The target was a DUF3892 domain-containing protein from Enterobacteriaceae, possibly a single domain of a longer chain. Its site centered on a mostly loop-like stretch in which a tryptophan lay among aspartates and threonines, and the binder was a 126-residue nanobody.

Target sequence: MSTYYVYAVHYDSTHSHIEQLKVAQNGCSFIYWSRQEVVNRIYRRTDEFITAVATGNGNYERGALVIIDPVDGIYYLKTVADWTTRDNLGSLPEY

Starting nanobody: QVQLVESGGGLVQAGGSLRLSCAVSGRTFSVANVGWFRQAPGKEREFVAGINLLIGRLYVADSAKGRFTISRDNAKNSVYLQMDSLKPEDTALYYCAAITIYSRYSSNLADAVDYWGQGTQVTVSS

Predicted structure:
């Protein structure tokens, strides 16, 4: 199982759902994956995705685990609520 | 479908220590975060410390930093709050709280909680 960190997201035209994610393994170049590609990797249990929270000065720490969120037969992405007041995916930079 | 049972509360002198335990049972696979809140008489329930069981991230409120430590024992399905250097103002009913994978974020942390324990009293005498 490989770990990817999510650094930014791209929303659909209505700004309702994430369509693409900017990700990287530790020490690797960024990859831009579609929502569906990330869903497939989580579903098959080949990869895990964790949000990267900027701490300032170009540094990051681990945020929250990204999981599949099924809505009306479509698989979307969310983070599990934690002991913070803001959605970790919804708090990432947008591109 | 998740039960939380707190233990370890009691009476202690200021400067002393207590260790609270929260045993988590039932449909535990859905439990993503476990933490502790406290409520003093006449006050609102406030977050103290928590742990994200999925990734191991620890959370400690400013009032508890440097004094309280949160940990877990996966074999016992338990989460612990080690409270050191206790002060009379730590006197409160302490609740274990669980957030499942189904919960949504809220601007009020207590509103995101899916399951509460019954609470254990901590009393710190001067």
């Amino acid at each position: 199982m490989s770990t990817y960190y999510v650094y930014a997201v791209h929303y659909d035209s209505t700004h309702s759902h994430i369509e693409q994610l900017k990700v990287a393994q530790n020490g690797c170049s960024f990859i831009y994956w579609s929502r569906q590609e990330v869903v497939n990797r989580i579903y098959r249990r080949t990869d895990e995705f964790i949000t990267a929270v900027a701490t300032g000065n170009g540094n990051y720490e681990r945020g929250a685990l990204v999981i599949i969120d099924p809505v009306d037969g479509i698989y979307y992405l969310k983070t599990v609520a934690d002991w913070t007041t803001r959605d970790n995916l919804g708090s990432l930079p947008e591109y | 479908q998740v039960q939380l049972v707190e233990s370890g509360g009691g009476l202690v002198q200021a400067g002393g220590s207590l260790r609270l335990s929260c045993a988590v049972s039932g449909r535990t696979f859905s439990v993503a975060n476990v933490g502790w809140f406290r409520q003093a008489p006449g006050k609102e329930r406030e977050f103290v410390a928590g742990i994200n069981l999925l990734i191991g991230r620890l959370y400690v409120a400013d009032s508890a930093k440097g004094r309280f430590t949160i940990s877990r024992d996966n074999a016992k399905n338990s989460v612990y709050l080690q409270m050191d250097s206790l002060k009379p103002e730590d006197t409160a009913l302490y609740y274990c709280a669980a957030i499942t994978i189904y919960s949504r974020y809220s601007s009020n942390l207590a509103d995101a909680v899916d399951y509460w324990g019954q609470g254990t009293q901590v009393t710190v005498s001067s």

All structures and outcomes here came from prediction, with no binding ever measured. Numbering runs sequentially along each chain, without an antibody scheme. At the start, all three CDRs converged on target residues T79 to N88, and framework residues F37 and F47 helped surround the target's W83. Each trial altered the parent sequence, meaning the best design up to that point. Replaced residues always belong to the binder, and the residues they touch to the target.

Trial 1 combined G50V in CDR2 with Y105F in CDR3. G50 barely reached W83, while Y105 lay along V80 to D82 and T84 to D87, hydrogen bonding to T79, N88 and the V80 backbone. Predicted binding was weaker, and no reliable pose emerged. Losing the tyrosine hydroxyl or adding bulk near W83 could each have been responsible.

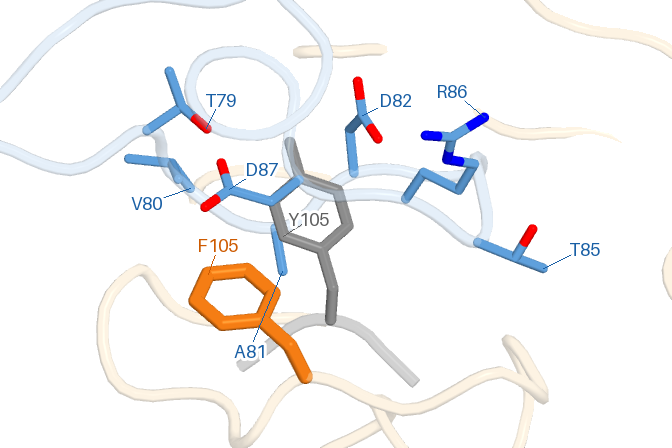
Y105F laid onto the parent's pose near target T79, V80 and D82, with the old side chain gray, the new one orange and target residues blue. In every panel, a dashed line is a polar contact in that particular model; only those that persist from model to model count as bonds in the text.

Trial 2 paired Y105L, at that same tyrosine, with S107L, at a CDR3 serine that grazed T85. The calculation disfavored the pair and could not place the binder with confidence. Leucine has neither the ring nor the hydroxyl of tyrosine, a plausible cost, though S107L may have contributed.

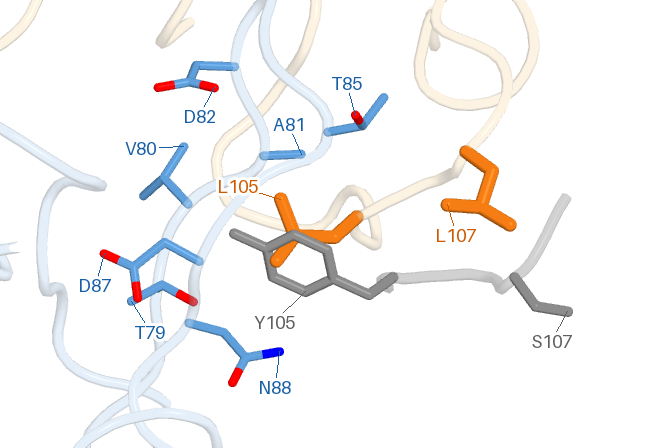
Y105L and S107L with target T79, D82, T85 and N88.

Trial 3 made Y59K in CDR2 and S103F in CDR3. Y59 hydrogen bonded to D82 and rested against D82, W83 and T84; S103 had only marginal contact with A81. The variant was expected to be a weaker binder, and its pose was uncertain. A flexible lysine may have replaced the ring poorly, or phenylalanine may have lacked room.

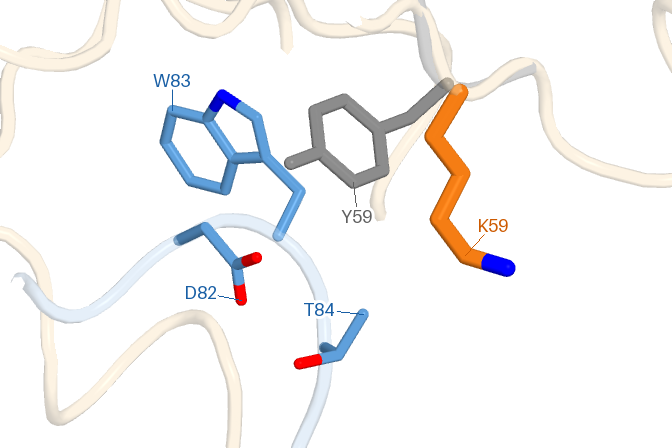
Y59K laid onto the parent's pose beside target D82, W83 and T84.

Trial 4 replaced both tyrosines that contacted D82, through Y59L and Y105L. Predicted affinity decreased, with no dependable pose. The leucines preserved hydrophobicity but could make no side-chain hydrogen bonds, which probably mattered on so polar a loop; their separate effects were unresolved.

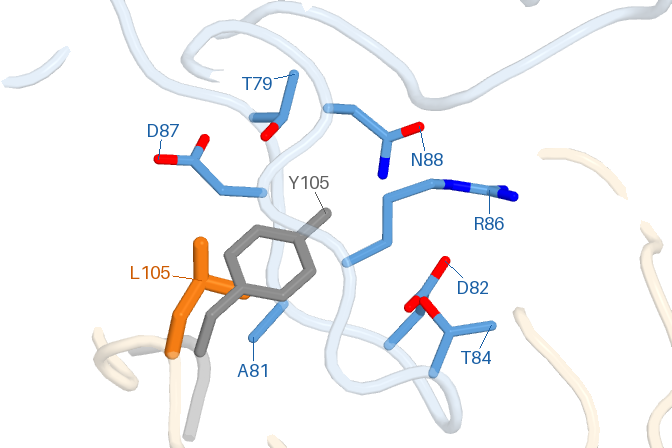
Y105L with target T79, D82, R86 and N88.

Trial 5 introduced I99L in CDR3, where isoleucine lay against A81, D82 and W83. This was expected to enhance affinity greatly, and the variant became the parent sequence. L99 kept D82 and W83 but gave up A81. Elsewhere, binder I55 gained contact with A64 and a hydrogen bond from its own backbone to R62, and binder Y105 gained a hydrogen bond to D82. Moving the side-chain branch one carbon outward may have let the whole interface settle more closely.

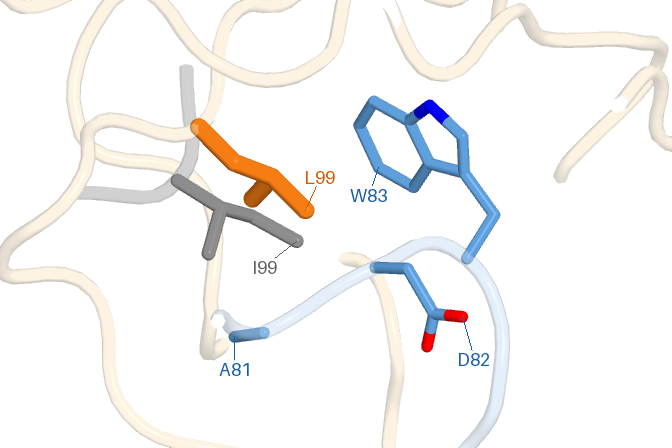
I99L with target A81, D82 and W83.

Trial 6 joined Y105Q to V113F. Y105 now hydrogen bonded to T79, D82, N88 and the V80 backbone, and V113 in CDR3 leaned on W83. Predicted binding was much weaker, and the binder found no convincing position. Removing one ring from the loop and forcing another beside W83 were both possible causes.

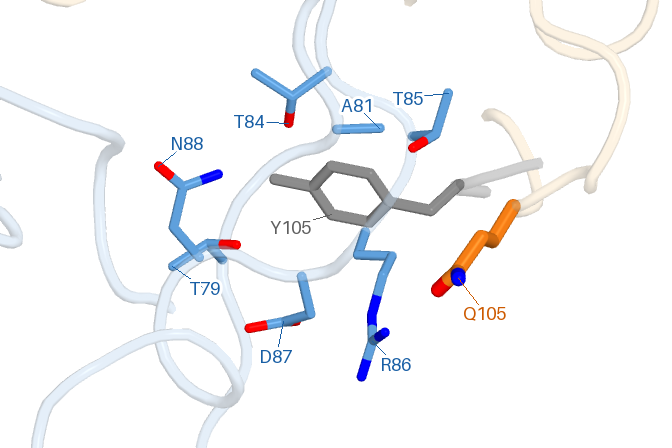
Y105Q laid onto the parent's pose near target T79, R86 and N88.

Trial 7 tested G50N alone, at the glycine just within reach of W83. The calculation strongly disfavored it and gave no trustworthy pose. The glycine probably mattered for the room it left the tryptophan, an interpretation that would also fit the earlier valine variant.

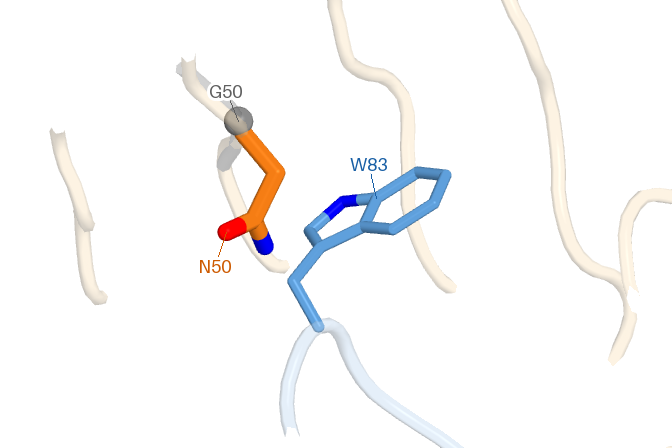
G50N laid onto the parent's pose beside target W83.

Trial 8 made L109Q in CDR3, where leucine covered W83, T84 and T85. Predicted affinity decreased sharply. Q109 hydrogen bonded to the W83 backbone but lost the leucine's packing, while the binder's I55 lost its bond to R62 and its Y59 lost contact with T84. One new polar bond apparently could not repay the loss of nonpolar cover.

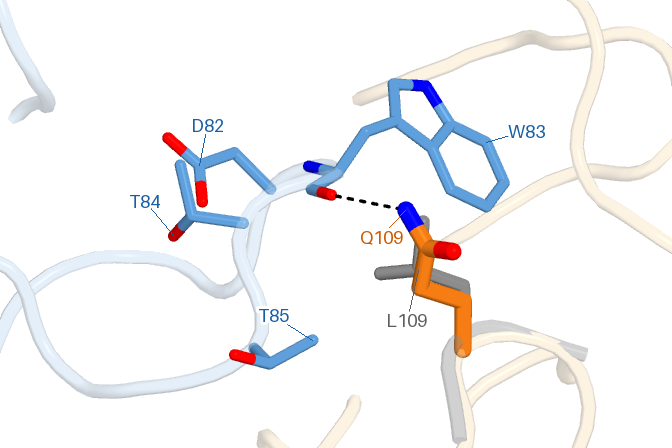
L109Q with target W83, T84 and T85.

Trial 9 changed two CDR1 residues, with A32S and G35E. A32 only brushed V80, and G35 only brushed W83. The variant was expected to be a far weaker binder and had no reliable pose. A charged side chain crowding the tryptophan seemed the likelier cause, although it was not tested alone.

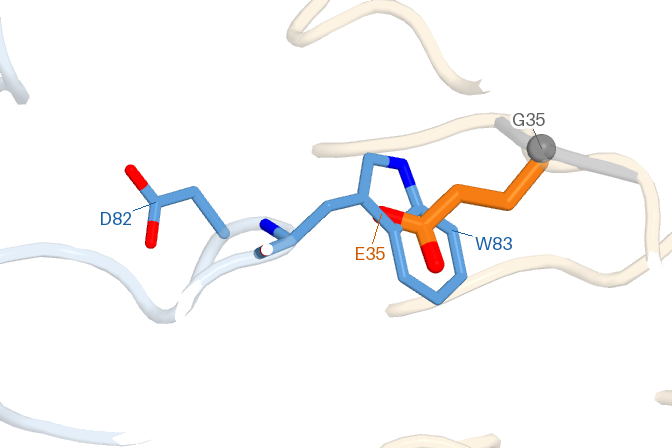
G35E laid onto the parent's pose near target D82 and W83.

Trial 10 made D114N at a CDR3 position without steady target contact. Predicted affinity was essentially unchanged, and the parent sequence was retained. N114 also stayed clear of the target, suggesting that this charge mattered little to the interface.

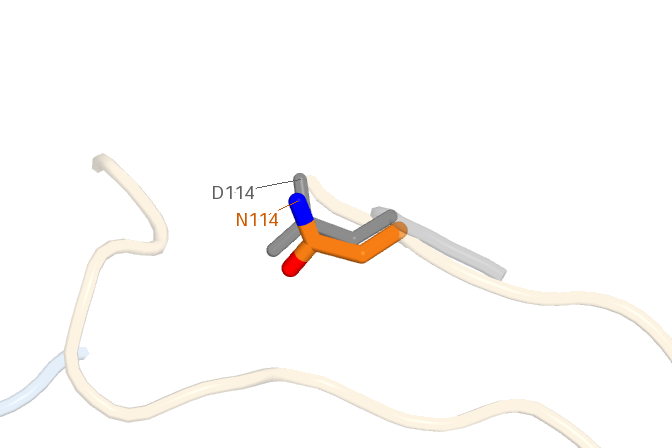
D114N, with no target residue close enough to be drawn.

Trial 11 combined I51E, at a CDR2 residue that scarcely met W83, with Y105F, at the tyrosine bonded to T79, D82 and N88. The pair was expected to reduce affinity greatly, and the pose was uncertain. Phenylalanine could not reproduce the hydroxyl's bonds, but glutamate at a normally inward-facing position might also have disturbed CDR2.

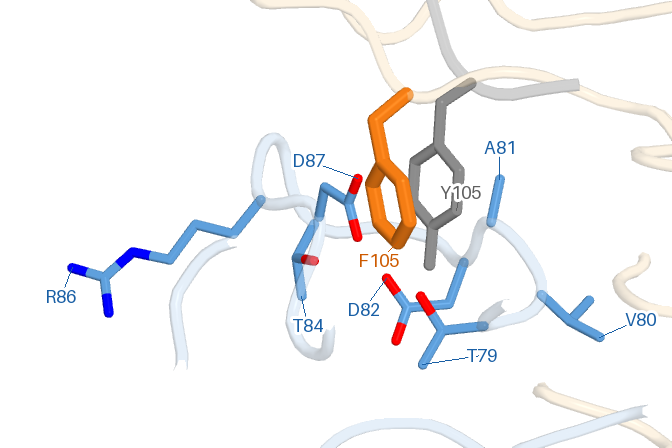
Y105F with target T79, D82, R86 and D87.

Trial 12 revisited those two contacts with I51L and Y105R. Predicted binding was far weaker. L51 remained marginal to W83. R105 formed a salt bridge with D82 and hydrogen bonds to T79 and the backbones of T79, V80 and R86, but lost N88 and the packing on V80, T84 and T85. Binder I55 also lost contact with G63, and binder R57 its bond to N88. The added polar bonds seemingly did not offset these losses.

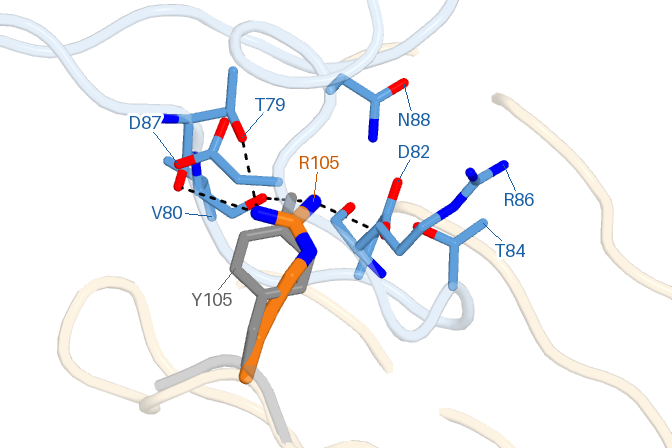
Y105R with target T79, V80, D82 and R86.

Trial 13 introduced S103H, where the serine lightly touched A81. It was heavily disfavored by the calculation, leaving no credible pose. So slight a contact explained little, but histidine, like the earlier phenylalanine, may have been too bulky for this part of CDR3.

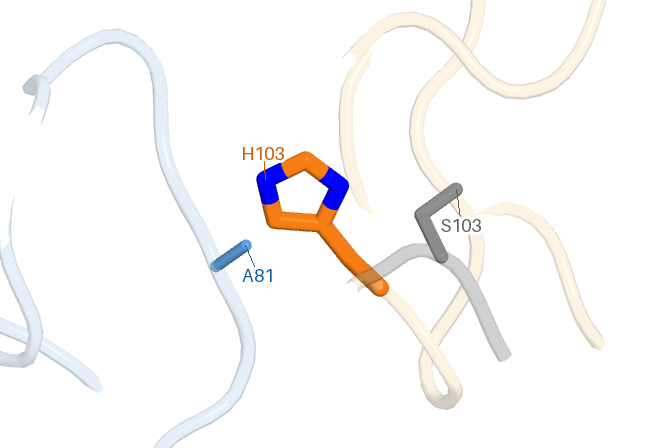
S103H beside target A81.

Trial 14 applied Y105R alone to the tyrosine spanning T79 to N88. Predicted affinity decreased steeply. Arginine made the same contacts as in trial 12, and binder L54 lost its packing on V80. Even with a salt bridge to D82, a slender side chain seemed a poor substitute for the broad ring.

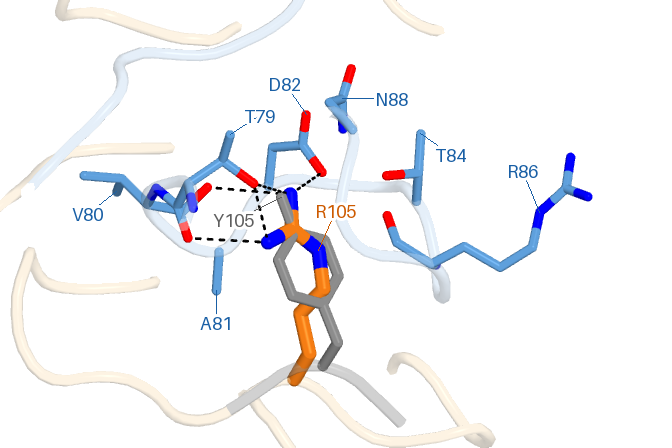
Y105R with target T79, V80, D82 and R86.

Trial 15 tested Y105Q alone, again replacing the ring that lay along the target loop. The variant was expected to be a much weaker binder. Q105 touched A81 and hydrogen bonded to the side chains and backbones of D82 and T84, but no longer engaged T79, V80 or T85 to N88. Glutamine was probably too small to span the site.

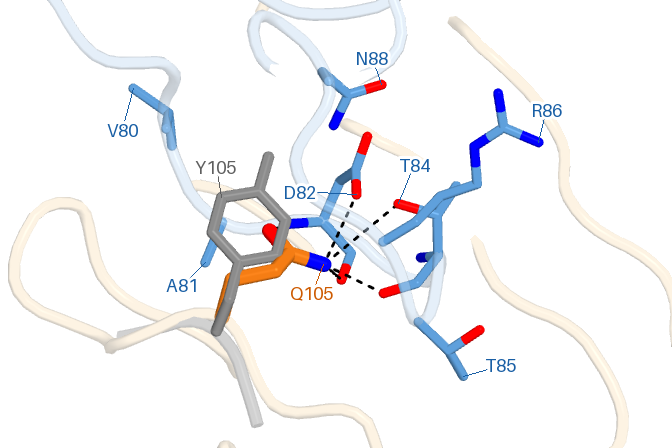
Y105Q with target A81, D82 and T84.

Trial 16 made N33L in CDR1. The asparagine hydrogen bonded to the A81 backbone and sat against D82 and W83. Predicted binding was much weaker, without a dependable pose. Leucine is similar in size but cannot offer that bond, so it may have left a polar backbone group covered and unpaired.

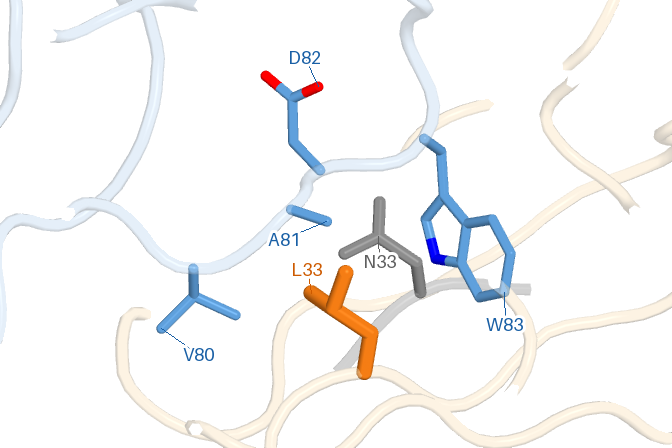
N33L with target A81, D82 and W83.

Trial 17 made R57L in CDR2, where arginine formed a salt bridge with D82, hydrogen bonded to N88 and touched G63. This was expected to reduce affinity substantially, and the binder could not be placed reliably. Leucine presumably lacked both the reach and the charge to link these parts of the target.

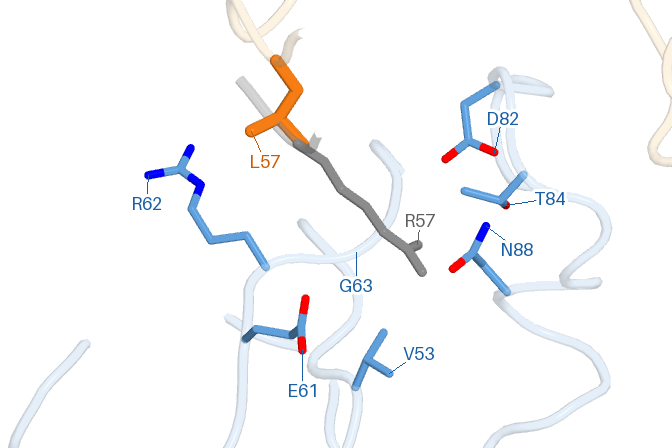
R57L with target G63, D82 and N88.

Trial 18 paired N52K in CDR2 with S106Y in CDR3. N52 had faint contacts with G63 and D82, and S106 with T85. The calculation strongly disfavored the pair and produced no convincing pose. Both side chains grew, so crowding was possible, but the contacts did not identify a cause.

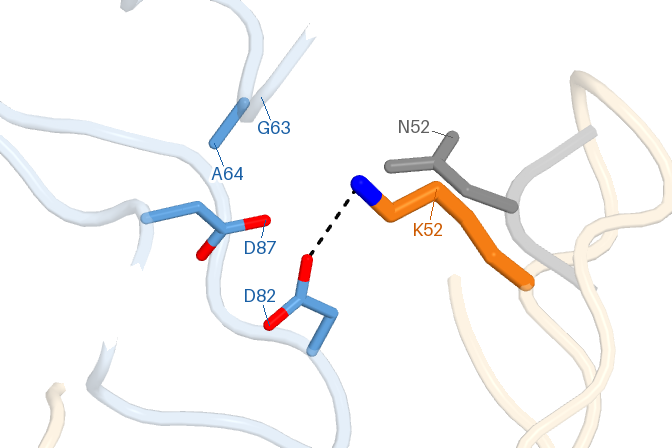
N52K with target G63, A64 and D82.

Trial 19 combined I55T in CDR2 with S107D in CDR3. I55 rested on the target's I50, R62, G63 and A64, with its backbone bonded to R62; S107 grazed T85. Predicted affinity increased, and both replacements were kept. T55 retained the backbone bond, exchanged packing on R62 for L65, and added a hydrogen bond to the G63 backbone. Binder R57 gained contact with R62, while D107 still hardly touched T85. Threonine plausibly suited this edge by combining a branched shape with a hydroxyl, though neither replacement was tested separately.

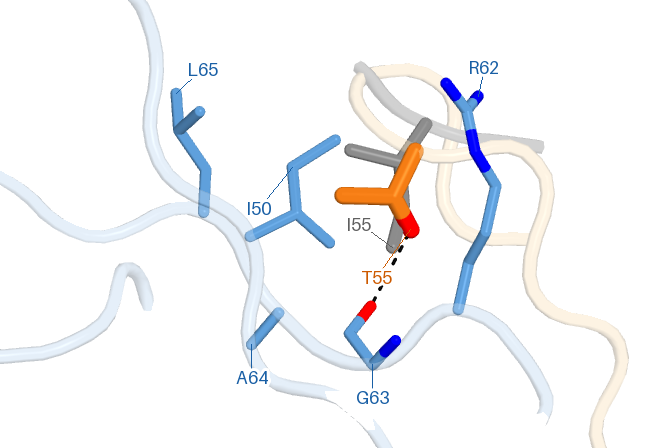
I55T with target I50, R62, G63, A64 and L65.

The best design overall carried I55T, I99L and S107D. It had a confidently modelled interface and was expected to bind far more strongly than the starting nanobody.

Final nanobody: QVQLVESGGGLVQAGGSLRLSCAVSGRTFSVANVGWFRQAPGKEREFVAGINLLTGRLYVADSAKGRFTISRDNAKNSVYLQMDSLKPEDTALYYCAALTIYSRYSDNLADAVDYWGQGTQVTVSS

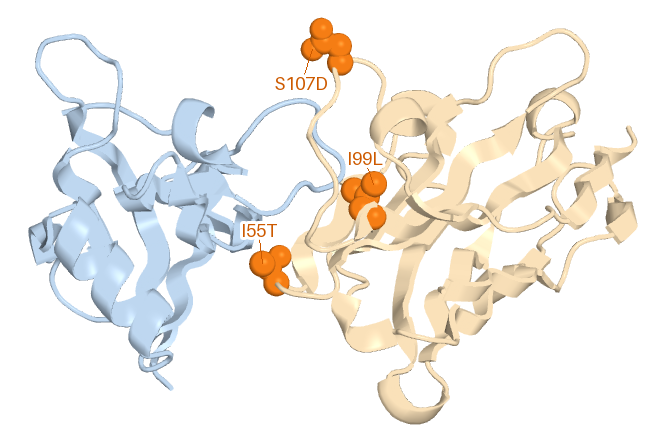
The final complex, with the target pale blue, the binder pale orange and the side chains that differ from the start as orange spheres.

The predictions favored a roomy, largely nonpolar pocket around the target's W83, with leucines at binder positions 99 and 109 and glycine at 50. Binder F37, F47, V113 and a backbone hydrogen bond from V34 completed that pocket, although their individual contributions were not tested. Around the target's A81, D82 and N88, the preference was for well-placed polar groups: asparagine at binder position 33, arginine at 57 and tyrosine at 105, whose ring and hydroxyl no tested substitute matched. Binder Y59 also bonded to D82, but was only replaced in pairs. At the target's G63 to L65 edge, threonine at binder position 55 was favored in combination with aspartate at 107.

The calculations argued against trading packing for extra polar bonds at 105 or 109, and against leucine in place of the polar groups at 33 and 57. They also discouraged treating lightly touching positions as free space, since enlarging G50 or S103 was enough to reduce predicted affinity sharply, and the pair that enlarged G35 fared similarly.